# Redesigning a nanobody against an HPt domain

Covering nonpolar surface favors binding, but burying a charge without a partner is costly. The site considered here, on an HPt domain-containing protein from Desulfovibrionaceae, poses both problems at once: its helices intersperse leucines and a valine with lysines and glutamates. The binder is a 121-residue nanobody. Every structure and every effect on binding described here is computed, not measured.

Target sequence: MEKNMDFIDGSERFDLQSALDRFSGDHELLEEAISIFKEEAVKHLEGIQANMDQNELKIISEKAHTLKGECGAVGAVKAQAISLTVEKSANGGDFVEVQKLFPLLEKEILLAIKLLPEVRKQLNS

Starting nanobody: QVQLVESGGGLVQAGGSLRLSCAASGFTFSIRIMWWYRQAPGKEREWVAAIDKDGSDTWYADSVKGRFTISRDNAKNTVYLQMNSLKPEDTAVYYCNVDTFSRRTLLLDYWGQGTQVTVSA

Structure prediction before any mutation:
């Protein structure tokens, strides 16, 4: 098992099959959800970044909570896990941990935005 | 101004190899994921490969896995695509791409002009 393998879908990064199942196998609905996710995820990610500049941990926690739900809806499970950790760290007052986590969250959101459409095309319905 | 310039395309027989280059400028290359796409005549542009900022992770479309290798040289602000065991269906214009988040806008998306790869039977 290779960690740098070119498999896009897997238990560590994406679980689009579970997302598709929640949409009752409707590929068009999932495609629409991924499209909405792209727009909303960028918005919340920018919101977290802006509030890191002002050390507003409560607002960061709220945006991370929403982003966590958005990631879960489309099967972006690694981004979801990082969003949860950001939420918990912000709630716990750990600004240093939030700052450390943000680049990882940004990376996983970008990967989800660019690759979820490709992973969806590979799903059997 | 972001600028991406692809080179290294050409005509090659099936089974052959080509190495594409993409020279980047106008942004902090060493902190960005870099992407290769291609577009065959009459088809939509499709993703080929991507590489993390330090080269530690790489990702490939199923159609090129095992044949293509993406790499980067952050000192030269250049990303590469080594294409081996080329097939006629690899014939396309190949594009280099970078996406970046803006503090105030949606995802910004930049493309090069492309380089033609033609694989003859």
């Amino acid at each position: 098992m290779e960690k740098n393998m070119d498999f896009i879908d897997g238990s560590e990064r994406f679980d689009l099959q579970s997302a598709l199942d929640r949409f009752s196998g409707d590929h068009e609905l999932l495609e629409e959800a991924i499209s909405i996710f792209k727009e909303e995820a960028v918005k919340h990610l920018e919101g977290i970044q802006a509030n890191m500049d002002q050390n507003e941990l409560k607002i960061i926690s709220e945006k991370a909570h929403t982003l966590k739900g958005e990631c879960g809806a489309v099967g972006a499970v690694k981004a979801q896990a990082i969003s949860l950790t950001v939420e918990k760290s912000a709630n716990g007052g750990d600004f240093v941990e939030v700052q450390k986590l943000f680049p990882l969250l940004e990376k996983e959101i970008l990967l989800a935005i660019k690759l979820l459409p490709e992973v969806r095309k590979q799903l059997n319905s | 101004q972001v600028q991406l310039v692809e080179s290294g395309g050409g005509l090659v027989q099936a089974g052959g190899s080509l190495r594409l280059s993409c020279a980047a400028s106008g942004f902090t290359f060493s902190i960005r994921i870099m992407w290769w796409y291609r577009q065959a005549p009459g088809k939509e542009r499709e993703w080929v490969a991507a590489i993390d900022k330090d080269g530690s992770d790489t990702w490939y479309a199923d159609s090129v896995k095992g044949r293509f290798t993406i790499s980067r040289d952050n000192a030269k602000n250049t990303v590469y695509l080594q294409m081996n065991s080329l097939k006629p269906e690899d014939t396309a214009v190949y594009y280099c791409n970078v996406d970046t988040f803006s503090r105030r806008t949606l995802l910004l998306d930049y493309w090069g002009q492309g380089t033609q790869v033609t694989v003859s039977a």

Numbering is sequential along each chain and follows no antibody scheme. At the outset, the binder's Ile33, Trp35, Trp47 and Trp59 cover a patch around the target's Leu111 and Leu115. Its Asp52 and Asp57, in CDR2, pair with the target's Lys107, while Asp99 and Phe101, in CDR3, meet the target's Lys114 and Leu45 respectively. Each step starts from the current lead, the best design so far, and is judged against it.

## 1. Positions 56, 57 and 102

The variant with aspartate in place of Ser56, tyrosine in place of Asp57 and aspartate in place of Ser102 is predicted to bind far less strongly. No reliable binding arrangement emerges. The serines had little or no target contact, but tyrosine cannot reproduce Asp57's salt bridge to the target's Lys107, and Asp102 may bring like charge near the target's Glu46. The starting design stays.

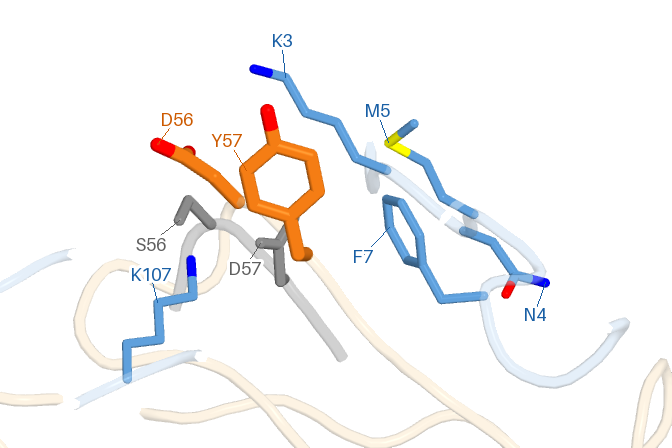
Tyrosine in place of Asp57 and aspartate in place of Ser56, with the target's Phe7 and Lys107; old side chains are gray, new ones orange and target residues blue. Here and below, any dashes link polar atoms that lie close in one sampled model; the text follows the consensus of the predictions, so the two can differ.

## 2. Positions 57 and 99

Carrying glutamine in place of Asp57 and glutamate in place of Asp99, the binder is predicted to interact far more weakly than the current lead. Its placement becomes uncertain. Glutamine removes a charge facing the target's Lys107, while glutamate lengthens a side chain already fitted against the target's Leu110 and Lys114. Either could be responsible, and neither is kept.

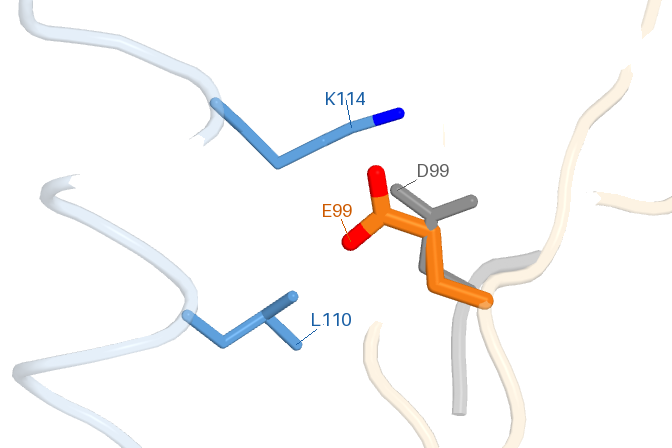
Glutamate in place of Asp99, overlaid on the earlier pose, with the target's Leu110 and Lys114.

## 3. Positions 57, 101 and 104

Putting leucine in place of each of Asp57, Phe101 and Arg104 sharply lowers predicted affinity. The complex cannot be modelled with confidence. The changes remove a partner for the target's Lys107, shrink the side chain covering its Val42, Leu45 and Leu110, and take a positive charge from beside its Glu46. All are discarded.

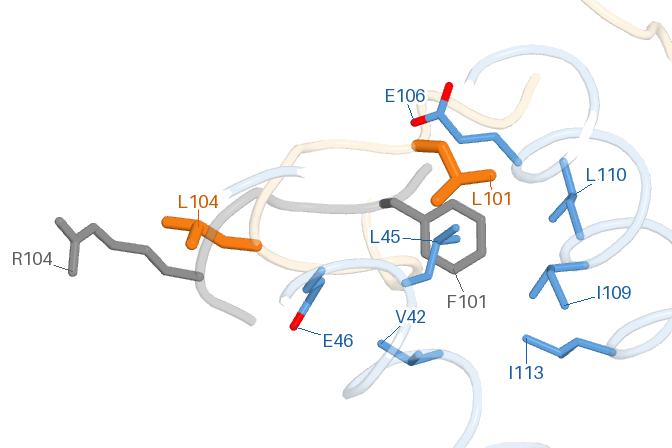
Leucines in place of Phe101 and Arg104, with the target's Val42, Leu45, Glu46 and Leu110.

## 4. Positions 101 and 105

The variant with tryptophan in place of Phe101 and asparagine in place of Thr105 is expected to bind about as strongly. The larger ring covers much the same target surface but gives up Ile113. Asn105 settles against the target's Glu46, while the binder's Tyr37 loses its hydrogen bond to the target's Lys114. These differences may cancel, and the current lead stands.

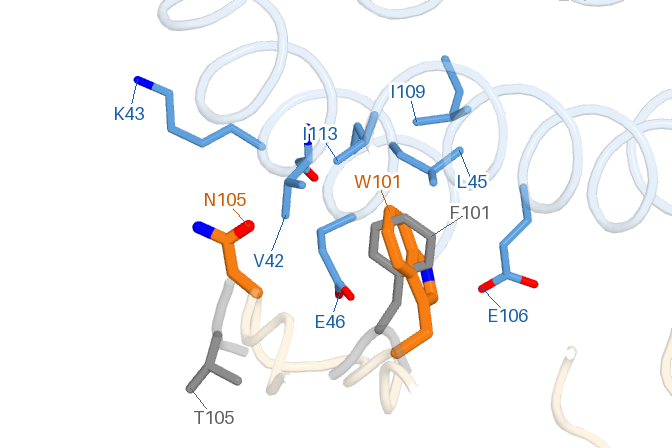
Tryptophan in place of Phe101 and asparagine in place of Thr105, with the target's Val42, Leu45 and Glu46.

## 5. Positions 56, 99 and 105

With glutamine in place of Ser56, tryptophan in place of Asp99 and asparagine in place of Thr105, the modelled interaction is far weaker than the current lead's. No dependable pose is found. Asn105 was tolerated in step 4 and Ser56 had no lasting contact, so suspicion falls on Trp99, a bulky ring replacing a salt bridge to the target's Lys114. The variant is dropped.

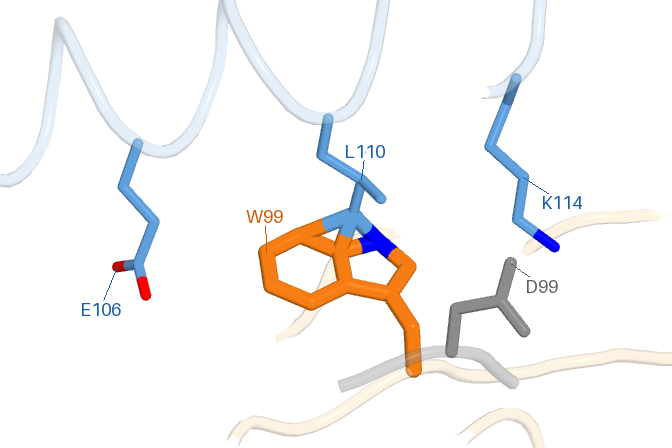
Tryptophan in place of Asp99, with the target's Leu110 and Lys114.

## 6. Positions 101 and 103

Glycines in place of Phe101 and Arg103 greatly raise predicted affinity. This happens despite the loss of the ring's nonpolar contacts, the arginine's salt bridge to the target's Asp53, and the hydrogen bond from the binder's Tyr37. The pose shifts, the Gly103 backbone hydrogen-bonds to the target's Glu106, and the binder's Ser102 now bonds to both that glutamate and the target's Gln49. Glycine's small size and backbone freedom plausibly let CDR3 settle differently. The variant becomes the current lead.

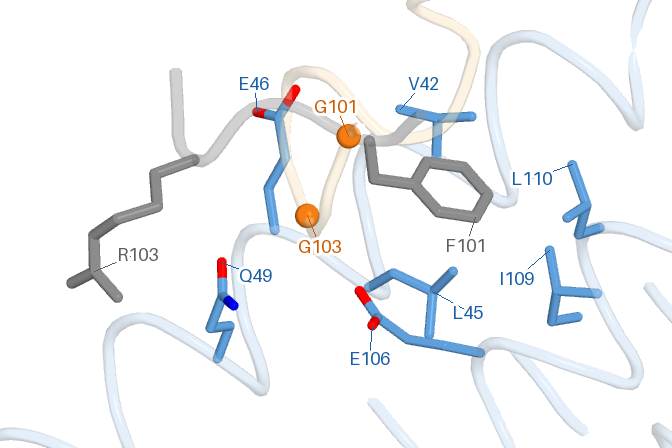
Glycines in place of Phe101 and Arg103, with the target's Leu45, Gln49 and Glu106.

## 7. Positions 59 and 99

The variant with lysine in place of Trp59 and tryptophan in place of Asp99 is predicted to bind much less strongly. Its position on the target is unresolved. Trp59 lay against the target's Asp9 and Leu111, where lysine offers less nonpolar surface, and the Asp99 salt bridge is again removed. Neither change is retained.

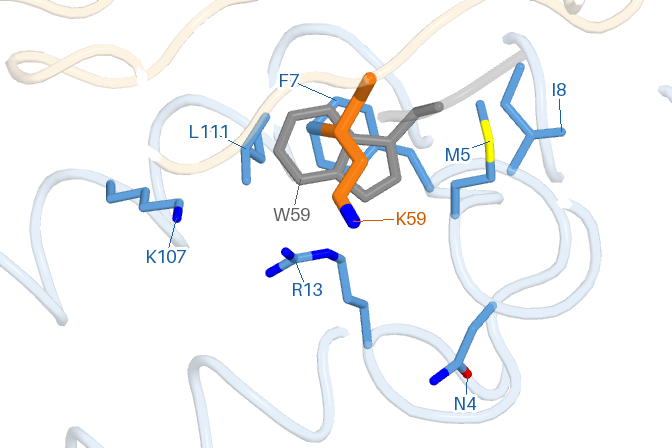
Lysine in place of Trp59, with the target's Ile8, Arg13, Lys107 and Leu111.

## 8. Positions 52, 57 and 101

Carrying tyrosine in place of Asp52, glutamate in place of Asp57 and methionine in place of Gly101, the binder forms a weaker predicted interaction than the current lead. Tyr52 rests on the target's Lys107, and Glu57 takes over the salt bridge. Met101 only grazes the target's Glu106. New backbone hydrogen bonds to the target's Glu46 and Glu118 do not rescue the variant, which may miss the charge at 52. It is set aside.

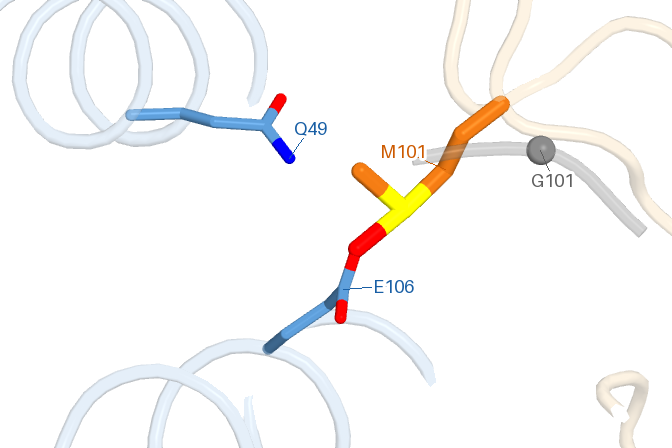
Methionine in place of Gly101, with the target's Gln49 and Glu106.

## 9. Positions 33, 102 and 103

Phenylalanine in place of Ile33, threonine in place of Ser102 and phenylalanine in place of Gly103 steeply lower computed affinity. No trustworthy complex results. Each adds bulk at an existing contact: position 33 with the target's Leu111, and 102 and 103 with its Glu106. Crowding is a reasonable inference, and the current lead remains.

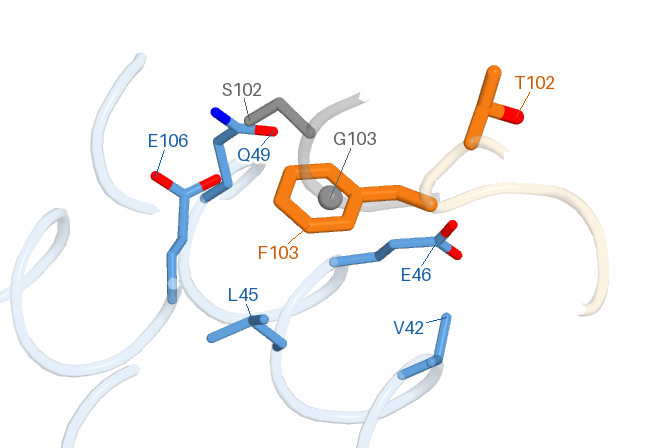
Phenylalanine in place of Gly103 and threonine in place of Ser102, with the target's Gln49 and Glu106.

## 10. Positions 102 and 104

The variant with asparagine in place of Ser102 and glycine in place of Arg104 is expected to bind far less strongly. Asparagine, though polar, fails to keep serine's hydrogen bonds to the target's Gln49 and Glu106, and glycine gives up most of arginine's contact with the target's Glu46. The pose moves, parting the binder's Trp47 from the target's Ile8. Both changes are rejected.

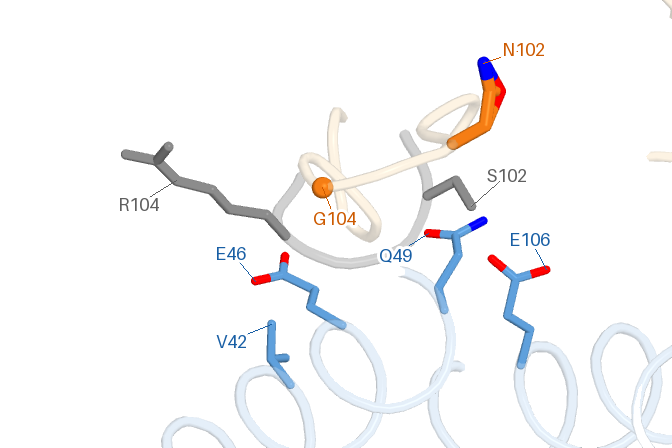
Glycine in place of Arg104 and asparagine in place of Ser102, with the target's Glu46, Gln49 and Glu106.

## 11. Positions 103 and 107

With aspartate in place of Gly103 and tyrosine in place of the binder's Leu107, the predicted interaction falls far below the current lead's. The backbone hydrogen bond to the target's Glu106 disappears, perhaps because the acids repel. Tyrosine keeps the target's Val42 but trades its Lys38 and Ile113 for Leu45 and Leu110. Although the binder's Asp57 regains its salt bridge, the variant is not kept.

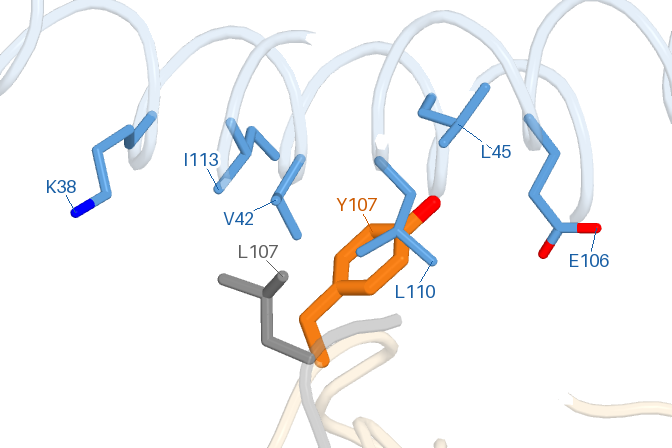
Tyrosine in place of Leu107, with the target's Val42, Leu45, Leu110 and Ile113.

## 12. Positions 101, 105 and 109

Methionine in place of Gly101, glycine in place of Thr105 and glutamate in place of Asp109 raise predicted affinity. None of the old residues held a steady target contact. In a shifted pose, Met101 lies against the target's Leu45, Gln49 and Glu106, and the longer Glu109 reaches its Lys114 to form a salt bridge. The binder's Arg32 and Asp57 also pair with the target's Glu106 and Lys107 respectively.

Methionine made little contact in step 8, so its fit seems to depend on its surroundings, possibly including the flexible Gly105. All three changes pass into the new current lead.

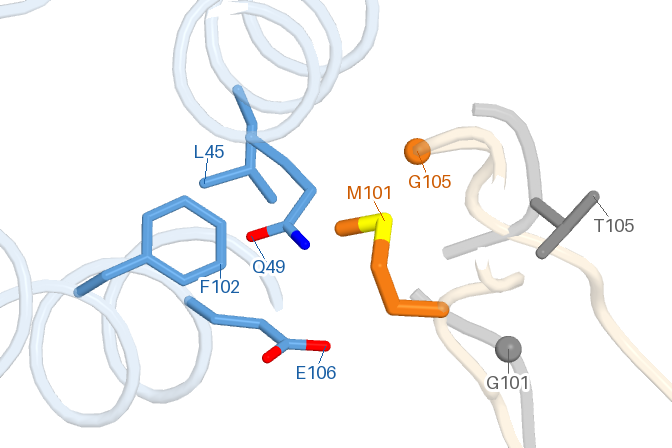
Methionine in place of Gly101 and glycine in place of Thr105, with the target's Leu45, Gln49 and Glu106.

## 13. Positions 97 and 109

The variant with tyrosine in place of Asn97 and aspartate in place of Glu109 is predicted to bind much less strongly. Both positions still bond to the target's Lys114, and CDR3 gains backbone hydrogen bonds to its Glu46. However, the binder's Tyr37, Asp99 and Met101 lose close contact with the target's Lys114, Leu110 and Gln49 respectively. The ring may disturb its neighbors, but the contacts explain so large a loss poorly. The current lead stays.

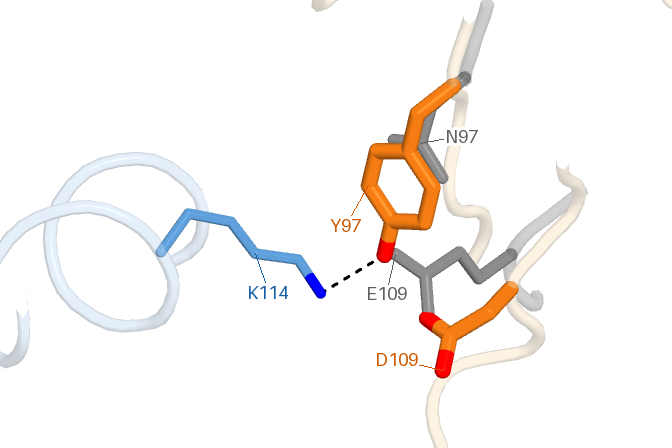
Tyrosine in place of Asn97 and aspartate in place of Glu109, with the target's Lys114.

## 14. Positions 52, 59 and 99

Carrying tyrosine in place of Asp52, serine in place of Trp59 and phenylalanine in place of Asp99, the binder is expected to interact far more weakly than the current lead. No convincing pose remains. Acidic partners of the target's Lys107 and Lys114 are removed together, along with the ring covering its Ile8 and Leu111. The variant is abandoned.

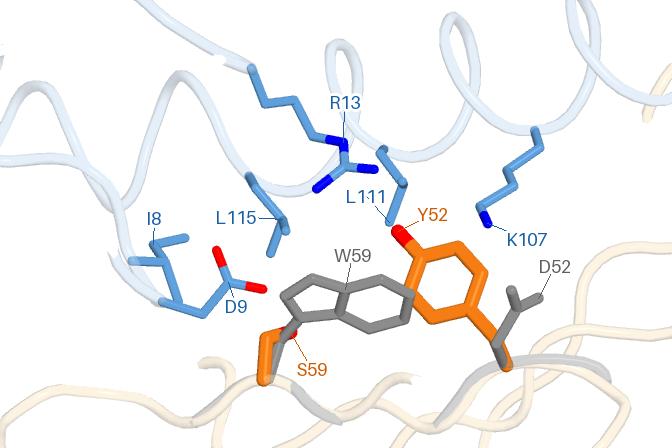
Serine in place of Trp59 and tyrosine in place of Asp52, overlaid on the earlier pose, with the target's Ile8, Lys107 and Leu111.

## 15. Positions 57, 101 and 106

Glutamate in place of Asp57, leucine in place of Met101 and glutamate in place of Leu106 leave predicted affinity about unchanged. Glu57 pairs with the target's Arg13 as well as its Lys107, Leu101 keeps contact with the target's Leu45, and the binder's position 106 stays peripheral. The pose shifts, gaining hydrogen bonds but losing contact between the binder's Trp47 and the target's Ile8, among others. The exchange appears even, and the current lead is retained.

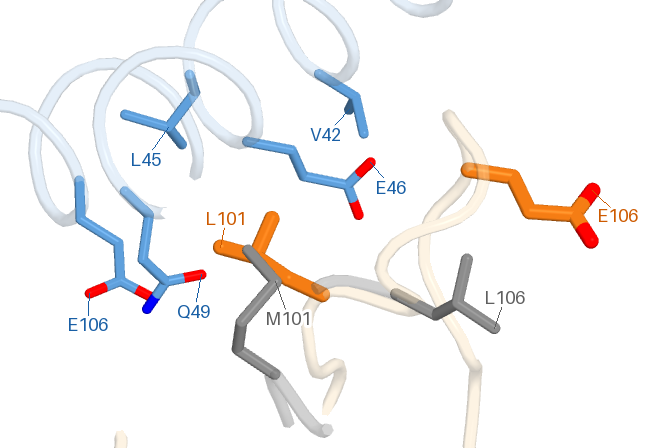
Leucine in place of Met101 and glutamate in place of Leu106, with the old binder overlaid on the new pose beside the target's Leu45, Glu46 and Glu106.

## 16. Positions 57, 99 and 106

The variant with isoleucine in place of Asp57, tyrosine in place of Asp99 and lysine in place of Leu106 is predicted to bind less strongly. Tyr99 still lies against the target's Leu110 and Lys114, but both aspartate salt bridges are gone. A new one from Lys106 to the target's Glu46 apparently cannot compensate. The changes are not adopted.

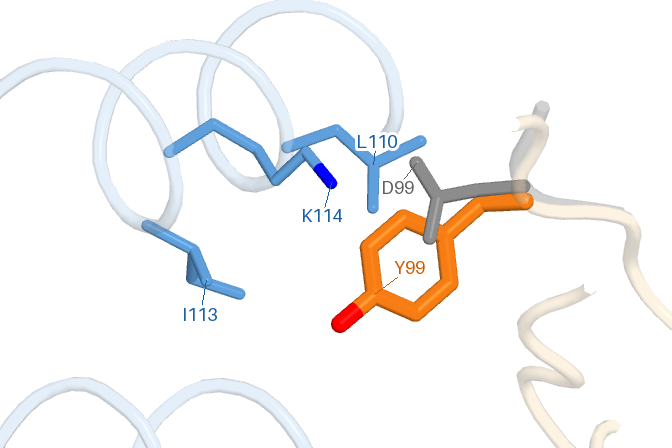
Tyrosine in place of Asp99, with the target's Leu110, Ile113 and Lys114.

## 17. Positions 101 and 109

With lysine in place of Met101 and aspartate in place of Glu109, the computed interaction is far weaker than the current lead's. Lys101 hydrogen-bonds to the target's Gln49 but leaves its Leu45, a poor partner for a charge. The shorter Asp109 loses the salt bridge to the target's Lys114, and the binder's Leu107 leaves the target's Val42. The current lead stands.

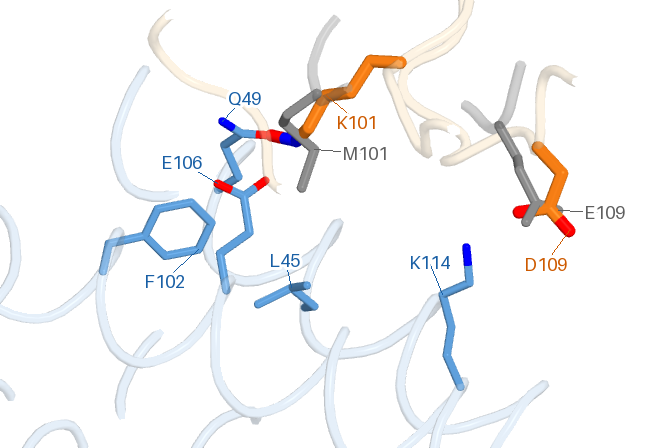
Lysine in place of Met101 and aspartate in place of Glu109, with the target's Leu45, Gln49 and Lys114.

## What this target asks of a binder

The best design comes from step 12 and is predicted to bind far more strongly than the start, through a confidently modelled interface. It carries methionine in place of Phe101, glycines in place of Arg103 and Thr105, and glutamate in place of Asp109.

Final sequence: QVQLVESGGGLVQAGGSLRLSCAASGFTFSIRIMWWYRQAPGKEREWVAAIDKDGSDTWYADSVKGRFTISRDNAKNTVYLQMNSLKPEDTAVYYCNVDTMSGRGLLLEYWGQGTQVTVSA

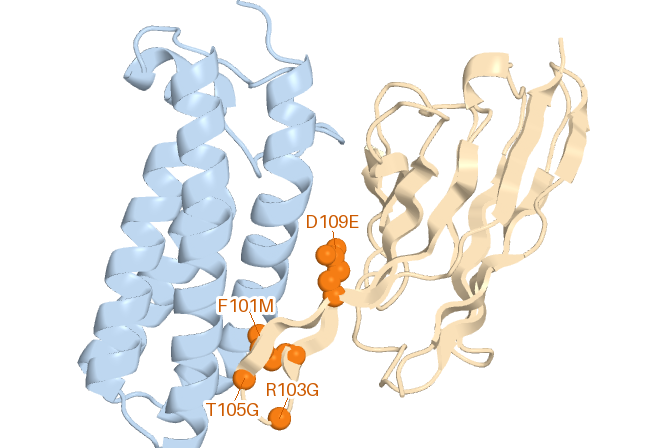
The final complex, with the target pale blue, the binder pale orange and side chains that differ from the start as orange spheres.

Because changes always came in groups, preferences at single positions are inferences. The predictions favor keeping the binder's nonpolar Ile33, Trp35, Trp47 and Trp59 over the target's Ile8, Leu111 and Leu115. They also favor acids facing the target's lysines: aspartate at 52 and either aspartate or glutamate at 57 for Lys107, and Asp99 and Glu109, supported by Asn97, for Lys114. The binder's Arg32 supplies a counter-charge for the target's Glu106.

In CDR3, the favored pattern is methionine or perhaps leucine at 101 against the target's Leu45, a small Ser102, glycines at 103 and 105, and Leu107 against the target's Val42. The predictions discourage neutral residues at 52, 57 or 99, added bulk at 97, 99, 102 or 103, and lysine at 101. Extra hydrogen bonds or salt bridges elsewhere do not reliably make up for disturbing these positions.